# Nanobody recognition of an ImmA/IrrE family metallo-endopeptidase

The target is an ImmA/IrrE family metallo-endopeptidase from Dermabacteraceae, possibly one domain of a larger protein. All structures and binding effects described here are computed, not measured.

Target sequence: MECPLPLRTSGRRRRTHHPMTTTSLPDTWTGPTTNQLIDSATDAGLIVCWISPRHPRQAAYAHAGGIIWLRRDLTDAEARSLLAHELGHCYYGDDGPQPPDIEARAWRWAARLLITDGAYAMAERQVGPSVPGLAEHLHVTSEAVAAYQSILRRVA

Starting nanobody: QVQLVESGGGLVQAGGSLRLSCAASGRTRDINRMGWFRQAPGKERDIVAAIYLFVGSTYYADSVKGRFTISRDNAKNTVYLQMNSLKPEDTAVYYCNAQYLDIEVADQYQSWGQGTQVTVSS

The predicted pose of the binder on its target:
């Protein structure tokens, strides 16, 4: 079963200013917002459910039903990062609890969506390469930053 | 794999317009960003414009802001670059680029088109 990630835009243009490089798409925006991710998931036929703060897991994805669960006590940075992570599981067709390497794959997918090269470069210049500082600056979780850094090592 | 086919290049006088097209085929759901780059002889390949397909955000190099517009047609998997008020400095080979979300396939994090020549005469 193929994940129904949408390519949904209305042709709306939004201008961003960022530094140029010769081989990448530099920009300074922070990637999709939580609401943009929810709208895209919903338009693709996925169900996004907010659940009790007492639930032991912060987020989960059920592939068979196309359901993403998020705890309603998440910060905005947590919600956007975990939602992108569960969309990564949707992309790969992962179902149920996953081993660490499959979790890492989903985080790499999420990091690619959430963190642009330009925003990362600017953040790293301002606060250094430490994961917690970058996570705060980029408005994502530490897992997203760590995954982004692992991608840099892989493609460098 | 995604295959990218550019079209719409050519010779035009300064002040004129051209519209470039880039048709994507294959595994197009994997594409995160599409963009246009250009390369003049003896120079590095520079970004011109980009569009993030998931949310529709766009980017433009300062040298083309207000003159060029990137847009897309999801039904045709095609991205367009409308180039207005062309200048001789815009002369270059223009390349379409698609960058993927999924990088787990070795050596396949982006694809390039073969390029289309744009020549702006004074």
């Amino acid at each position: 079963m193929e994940c129904p990630l949408p390519l949904r835009t209305s042709g709306r243009r939004r201008r961003t200013h960022h530094p140029m490089t010769t081989t990448s798409l530099p920009d300074t925006w922070t990637g999709p917002t939580t609401n943009q991710l929810i709208d895209s998931a919903t338009d693709a036929g996925l169900i996004v459910c907010w659940i009790s703060p007492r639930h032991p897991r912060q987020a989960a994805y059920a592939h068979a039903g196309g359901i993403i669960w998020l705890r309603r006590d998440l910060t905005d940075a947590e919600a956007r990062s975990l939602l992108a992570h569960e969309l990564g599981h949707c992309y790969y067709g992962d179902d149920g609890p996953q081993p660490p390497d499959i979790e890492a794959r989903a985080w790499r997918w999420a990091a690619r969506l959430l963190i642009t090269d330009g925003a990362y470069a600017m953040a790293e210049r301002q606060v250094g390469p430490s994961v917690p500082g970058l996570a705060e600056h980029l408005h994502v979780t530490s897992e997203a930053v760590a995954a982004y850094q692992s991608i840099l090592r892989r493609v460098a | 794999q995604v295959q990218l086919v550019e079209s719409g290049g050519g010779l035009v006088q300064a002040g004129g317009s051209l519209r470039l097209s880039c048709a994507a085929s294959g595994r197009t759901r994997d594409i995160n960003r599409m963009g246009w780059f250009r390369q003049a002889p003896g120079k590095e390949r520079d970004i011109v414009a980009a569009i993030y397909l998931f949310v529709g955000s766009t980017y433009y190099a300062d040298s083309v802001k207000g003159r060029f517009t990137i847009s897309r047609d999801n039904a045709k998997n095609t991205v367009y670059l409308q180039m207005n008020s062309l200048k001789p400095e815009d002369t270059a080979v223009y390349y379409c680029n698609a960058q993927y979300l999924d990088i787990e396939v070795a050596d396949q994090y982006q694809s390039w088109g073969q390029g289309t020549q744009v020549t702006v005469s004074s």

Numbering runs sequentially along each chain, without an antibody scheme. The starting design lays CDR2 against target W29, P32 and the helical residues Q36, L37, S40 and L113. CDR3 lies along target Y91, Y92, W109 and R112, and its E104 forms salt bridges with target R108 and R154. CDR1 reaches target L25 and Y91. Each mutant edits the nanobody and is compared with the baseline, the best design so far.

Mutant 1. T28I and R33A in CDR1 accompany I103D in CDR3. T28 grazes target L7, R33 rests on target L25 near R112, and I103 packs against target I151. Predicted affinity decreases sharply. No reliable pose emerges, so lost nonpolar packing at 33 or 103 is only a possible cause.

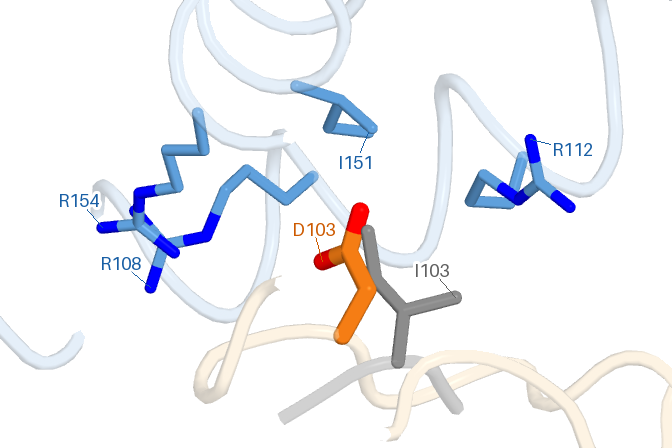
I103D near target R108, R112, I151 and R154, with the old side chain gray, the new one orange and target residues blue. Dashes in these pictures mark polar contacts in a single prediction; the text goes by what most predictions agree on, which may be fewer bonds.

Mutant 2. Y52H and V55F alter CDR2, where Y52 contacts target W29 and T116, and V55 meets target P32 and Q36. The mutant is predicted to bind more weakly. Its placement is uncertain; a smaller ring at 52 or extra bulk at 55 may spoil the fit.

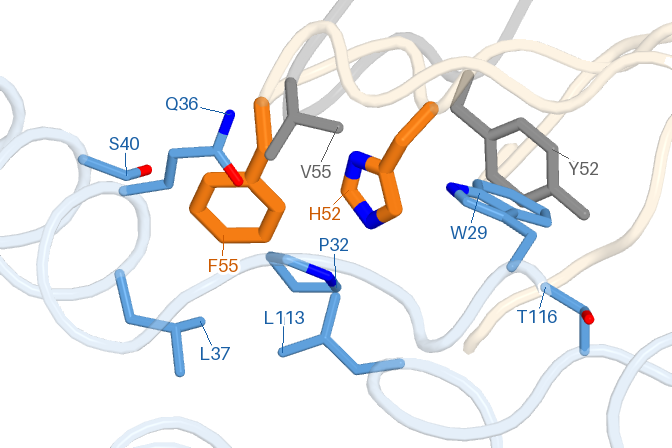
Y52H and V55F among target W29, P32, Q36 and L113.

Mutant 3. G56N adds a side chain to a CDR2 position with no stable target contact. Computed binding goes up greatly, and this becomes the baseline. The pose shifts, and N56 hydrogen-bonds to target T22 and pairs backbone to backbone with T23. Binder S57 trades target W29 for L25, which binder Y52 also reaches. The new bonds plausibly help anchor the loop.

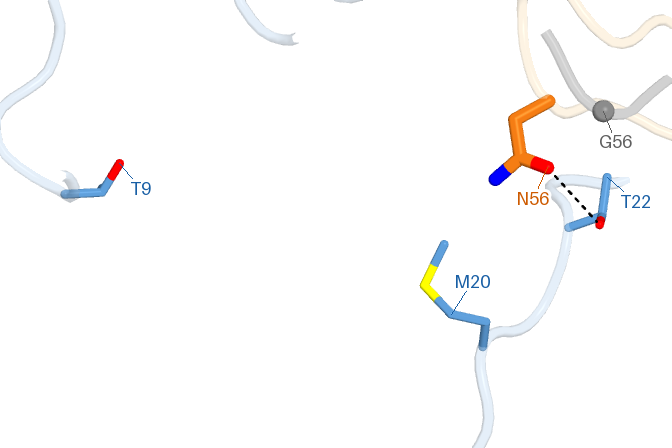
G56N beside target T9, M20 and T22.

Mutant 4. R29Q in CDR1 and L53W in CDR2 replace residues that have no lasting target contact in this baseline. The pair is predicted to bind better, and both edits are kept. The nanobody takes a different pose, with Q29 hydrogen-bonded to target T9 and W53 still lacking a steady partner. Either the new bond or the reseating could account for the gain.

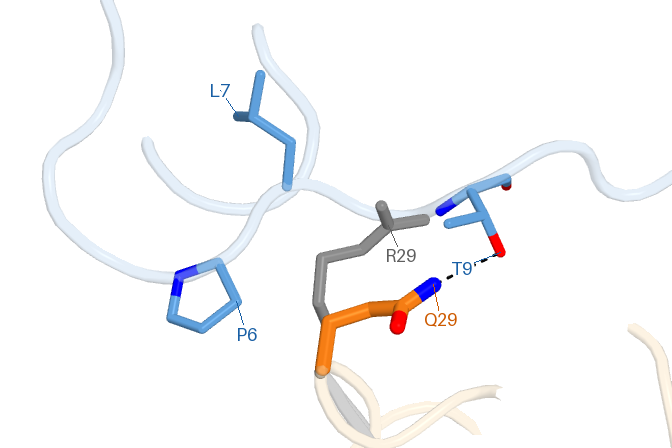
R29Q near target P6, L7 and T9, with the unedited binder superimposed on the mutant's pose.

Mutant 5. Y59M replaces a CDR2 ring lying against target P26 and W29. Predicted affinity decreases. Methionine keeps both partners, but binder L101 loses target R112 and L113 as other contacts rearrange. A flexible chain may brace the proline and tryptophan rings less well than tyrosine does.

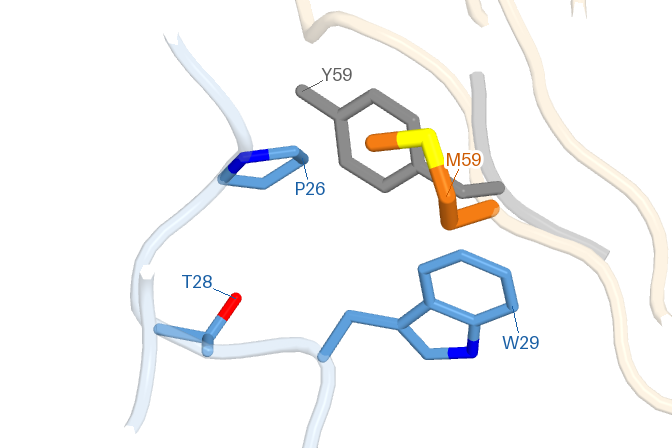
Y59M with target P26, T28 and W29.

Mutant 6. V55E puts a charge where valine meets target P32 and Q36. The mutant is predicted to bind far more weakly. No dependable pose is found, but burying a carboxylate on this largely nonpolar patch would probably be costly.

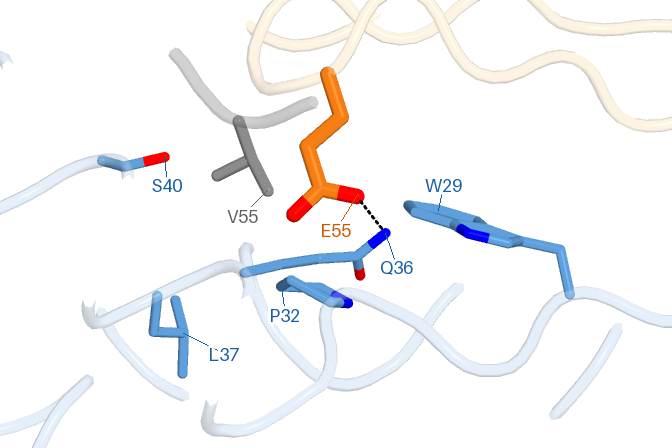
V55E facing target P32, Q36 and L37.

Mutant 7. V55F, at that same patch, joins the CDR3 edits D107E and Y109T. D107 contacts target R15, and Y109 contacts target V155. Computed binding goes down. F55 spreads over target P32, L37, S40 and L113, E107 forms a salt bridge with target R14, and T109 moves to target H18. Giving up V155, and binder L101's contact with target R112, may outweigh these additions, though no single edit can be blamed.

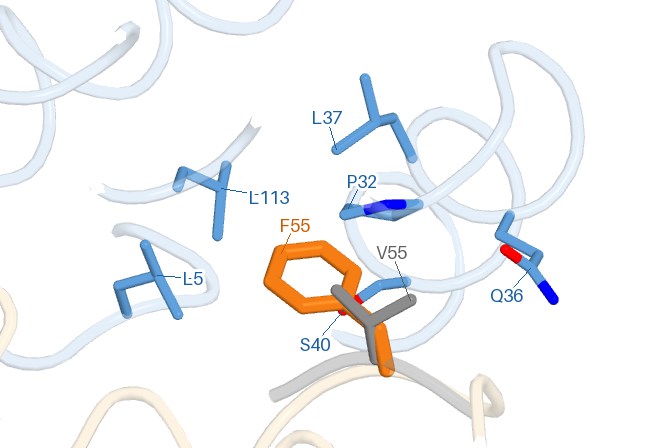
V55F against target P32, L37, S40 and L113.

Mutant 8. A106W enlarges a CDR3 residue that only brushes target R13 and R15. The edit is expected to reduce affinity. Tryptophan finds no stable partner, suggesting that there is no pocket here to fill. The contacts do not otherwise explain the decrease.

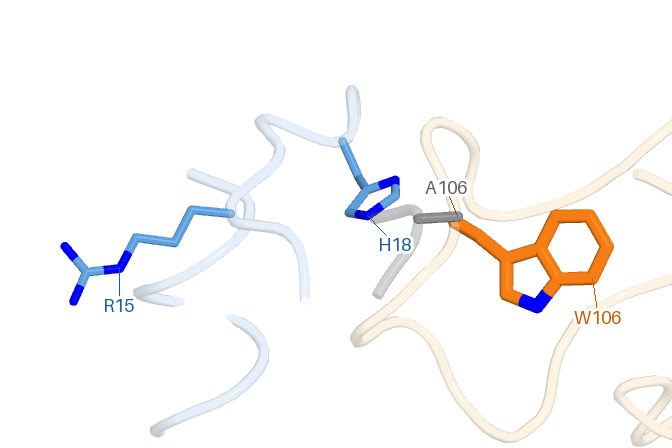
A106W near target R15 and H18.

Mutant 9. R33E is combined with A106Y at that lightly touching position. R33 now lies against target L25 and W29 and hydrogen-bonds to the backbone of target R112, despite their like charges. Predicted affinity decreases steeply. Neither new residue holds a contact, and in the shifted pose binder I47, A50 and Y52 each lose a partner. Arginine's reach and backbone bond may matter more than the repulsion, although A106Y could share the blame.

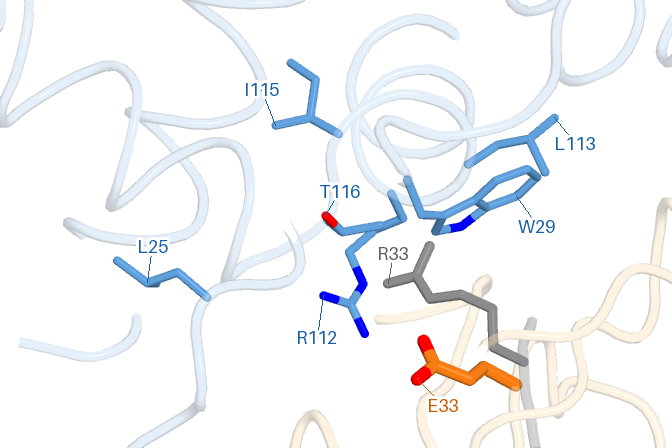
R33E with target L25, W29 and R112.

Mutant 10. Q99L replaces a CDR3 glutamine resting on target L25. The mutant is predicted to bind much worse. Leucine only skims target R112, and binder R33 loses its bond to that residue's backbone. A polar group at 99 probably helps organize the site between the two arginines.

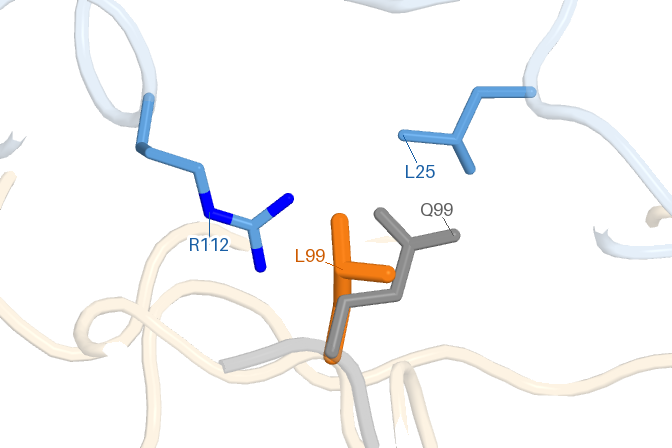
Q99L near target L25 and R112.

Mutant 11. Y59H, L101W and D107G are made together. Y59 lies on target P26 and W29, L101 on target W109, R112 and L113, and D107 on target R15. Computed binding goes down. H59 keeps its partners, W101 exchanges target R112 for Y91, and G107 grazes target T16 and H18. The pose shifts and binder residues 102 to 104 each lose a contact, perhaps because the large indole displaces the loop.

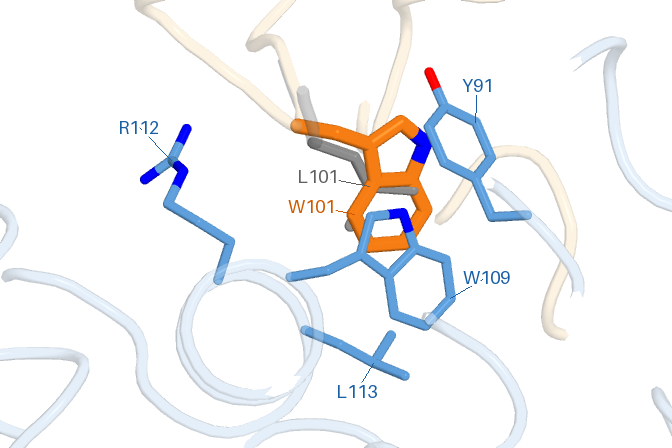
L101W among target Y91, W109, R112 and L113.

Mutant 12. Q29L, F54I and Q99D span all three CDRs. Q29 hydrogen-bonds to target T9, F54 touches target P6 and bonds through its backbone to target S40, and Q99 rests on target L25. The combination is expected to enhance affinity and becomes the baseline. L29 and I54 both pack against target L7, with I54 also reaching L113 and keeping the S40 bond. D99 forms a salt bridge with target R112. Aliphatic packing and charge pairing both plausibly contribute, but their shares are unknown.

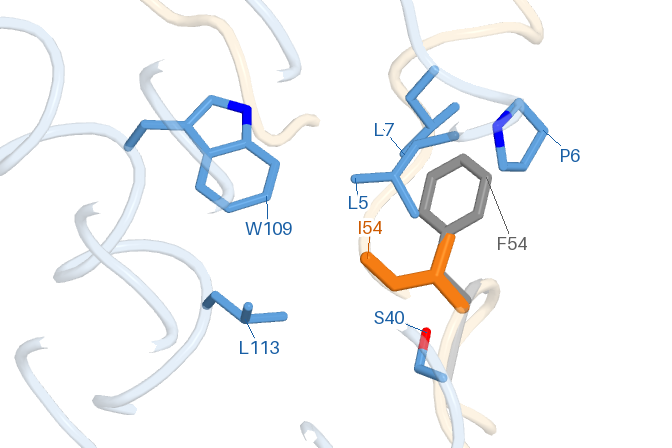
F54I with target P6, L7, S40 and L113.

Mutant 13. Y52N is paired with E104R. Y52 contacts target W29, P32 and L113 and hydrogen-bonds to the L113 backbone, while E104 touches target R105 and pairs with R108 and R154. The mutant is predicted to bind far more weakly. N52 retains only target W29, R104 ends up near the like-charged target R13, and binder residues 101 to 103 each lose a contact. Charge reversal beside so many arginines is a likely cause, possibly compounded by reduced packing at 52.

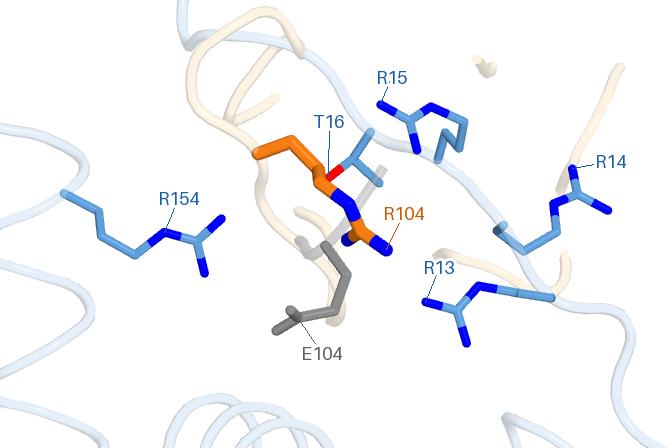
E104R near target R13, R15 and R154, with the unedited binder superimposed on the mutant's pose.

Mutant 14. D30N alters a CDR1 residue touching target Y91, and Y52M replaces the tyrosine beside target W29, P32 and L113. Predicted affinity is essentially unchanged, so the baseline stays. N30 hydrogen-bonds to target Y91, while M52 covers target W29, G31 and P32 but gives up L113. A sizeable nonpolar chain may suffice at 52, unless the bond from N30 masks a loss.

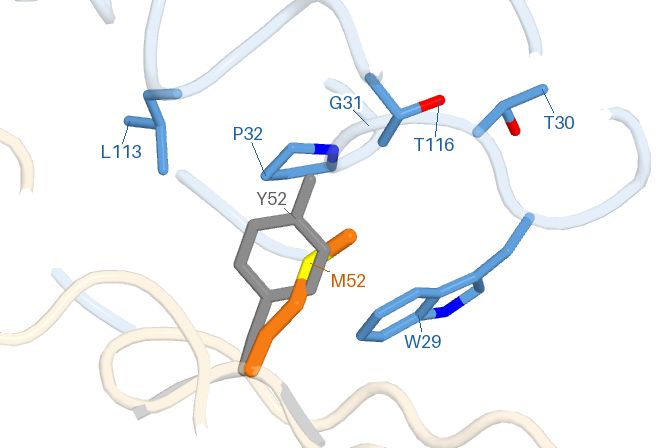
Y52M beside target W29, G31, P32 and L113.

Mutant 15. V55S and N56M change neighbors in CDR2. V55 contacts target P32 and Q36, and the N56 backbone now bonds to Q36. The pair is predicted to bind worse. S55 touches target W29 instead, M56 has no steady partner, and in the shifted pose binder N32 and R33 lose their bonds to the target R112 backbone. Loosening this turn may unsettle CDR1 as well.

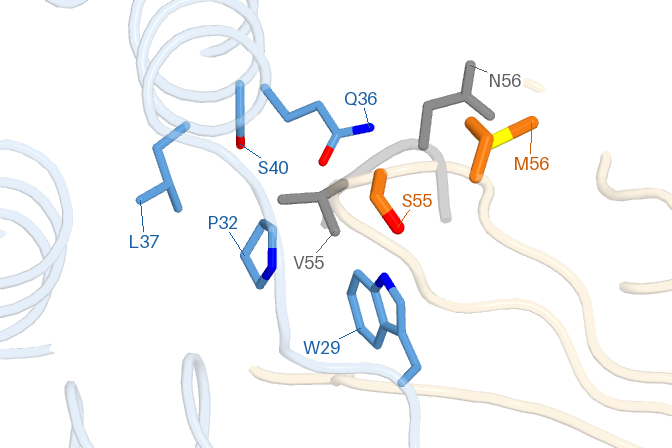
V55S and N56M near target W29, P32 and Q36.

The best design is mutant 12, which carries R29L, L53W, F54I, G56N and Q99D relative to the start. It is predicted to bind far more tightly than the starting nanobody, with a confidently modelled interface.

Final nanobody: QVQLVESGGGLVQAGGSLRLSCAASGRTLDINRMGWFRQAPGKERDIVAAIYWIVNSTYYADSVKGRFTISRDNAKNTVYLQMNSLKPEDTAVYYCNADYLDIEVADQYQSWGQGTQVTVSS

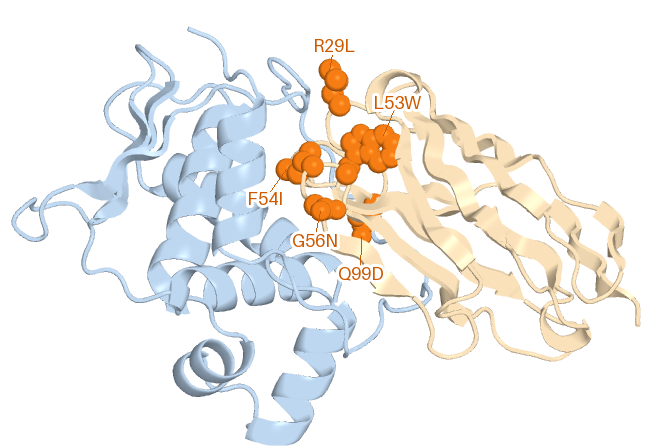
The final complex, with the target pale blue, the binder pale orange and side chains that differ from the start as orange spheres.

The predictions favor a binder that covers the nonpolar surface of target P26, W29, P32 and L113. This suggests tyrosine or perhaps methionine at binder position 52, tyrosine at 59 and a compact valine at 55. Asparagine is favored over glycine at 56, and aliphatic residues at 29 and 54 fit against target L7.

Target R112 is the polar hub, with its backbone bonded by binder N32, R33 and Y100 and its charge met by D99. Alongside it, the favored design keeps L101 against target W109, I103 against target I151, and acidic E104 paired with target R108 and R154.

The predictions weigh most directly against glutamate at 55, leucine at 99, methionine at 59 and tryptophan at 106. Combined edits also argue, less certainly, against removing R33, enlarging 55 or 101, and placing a positive charge at 104.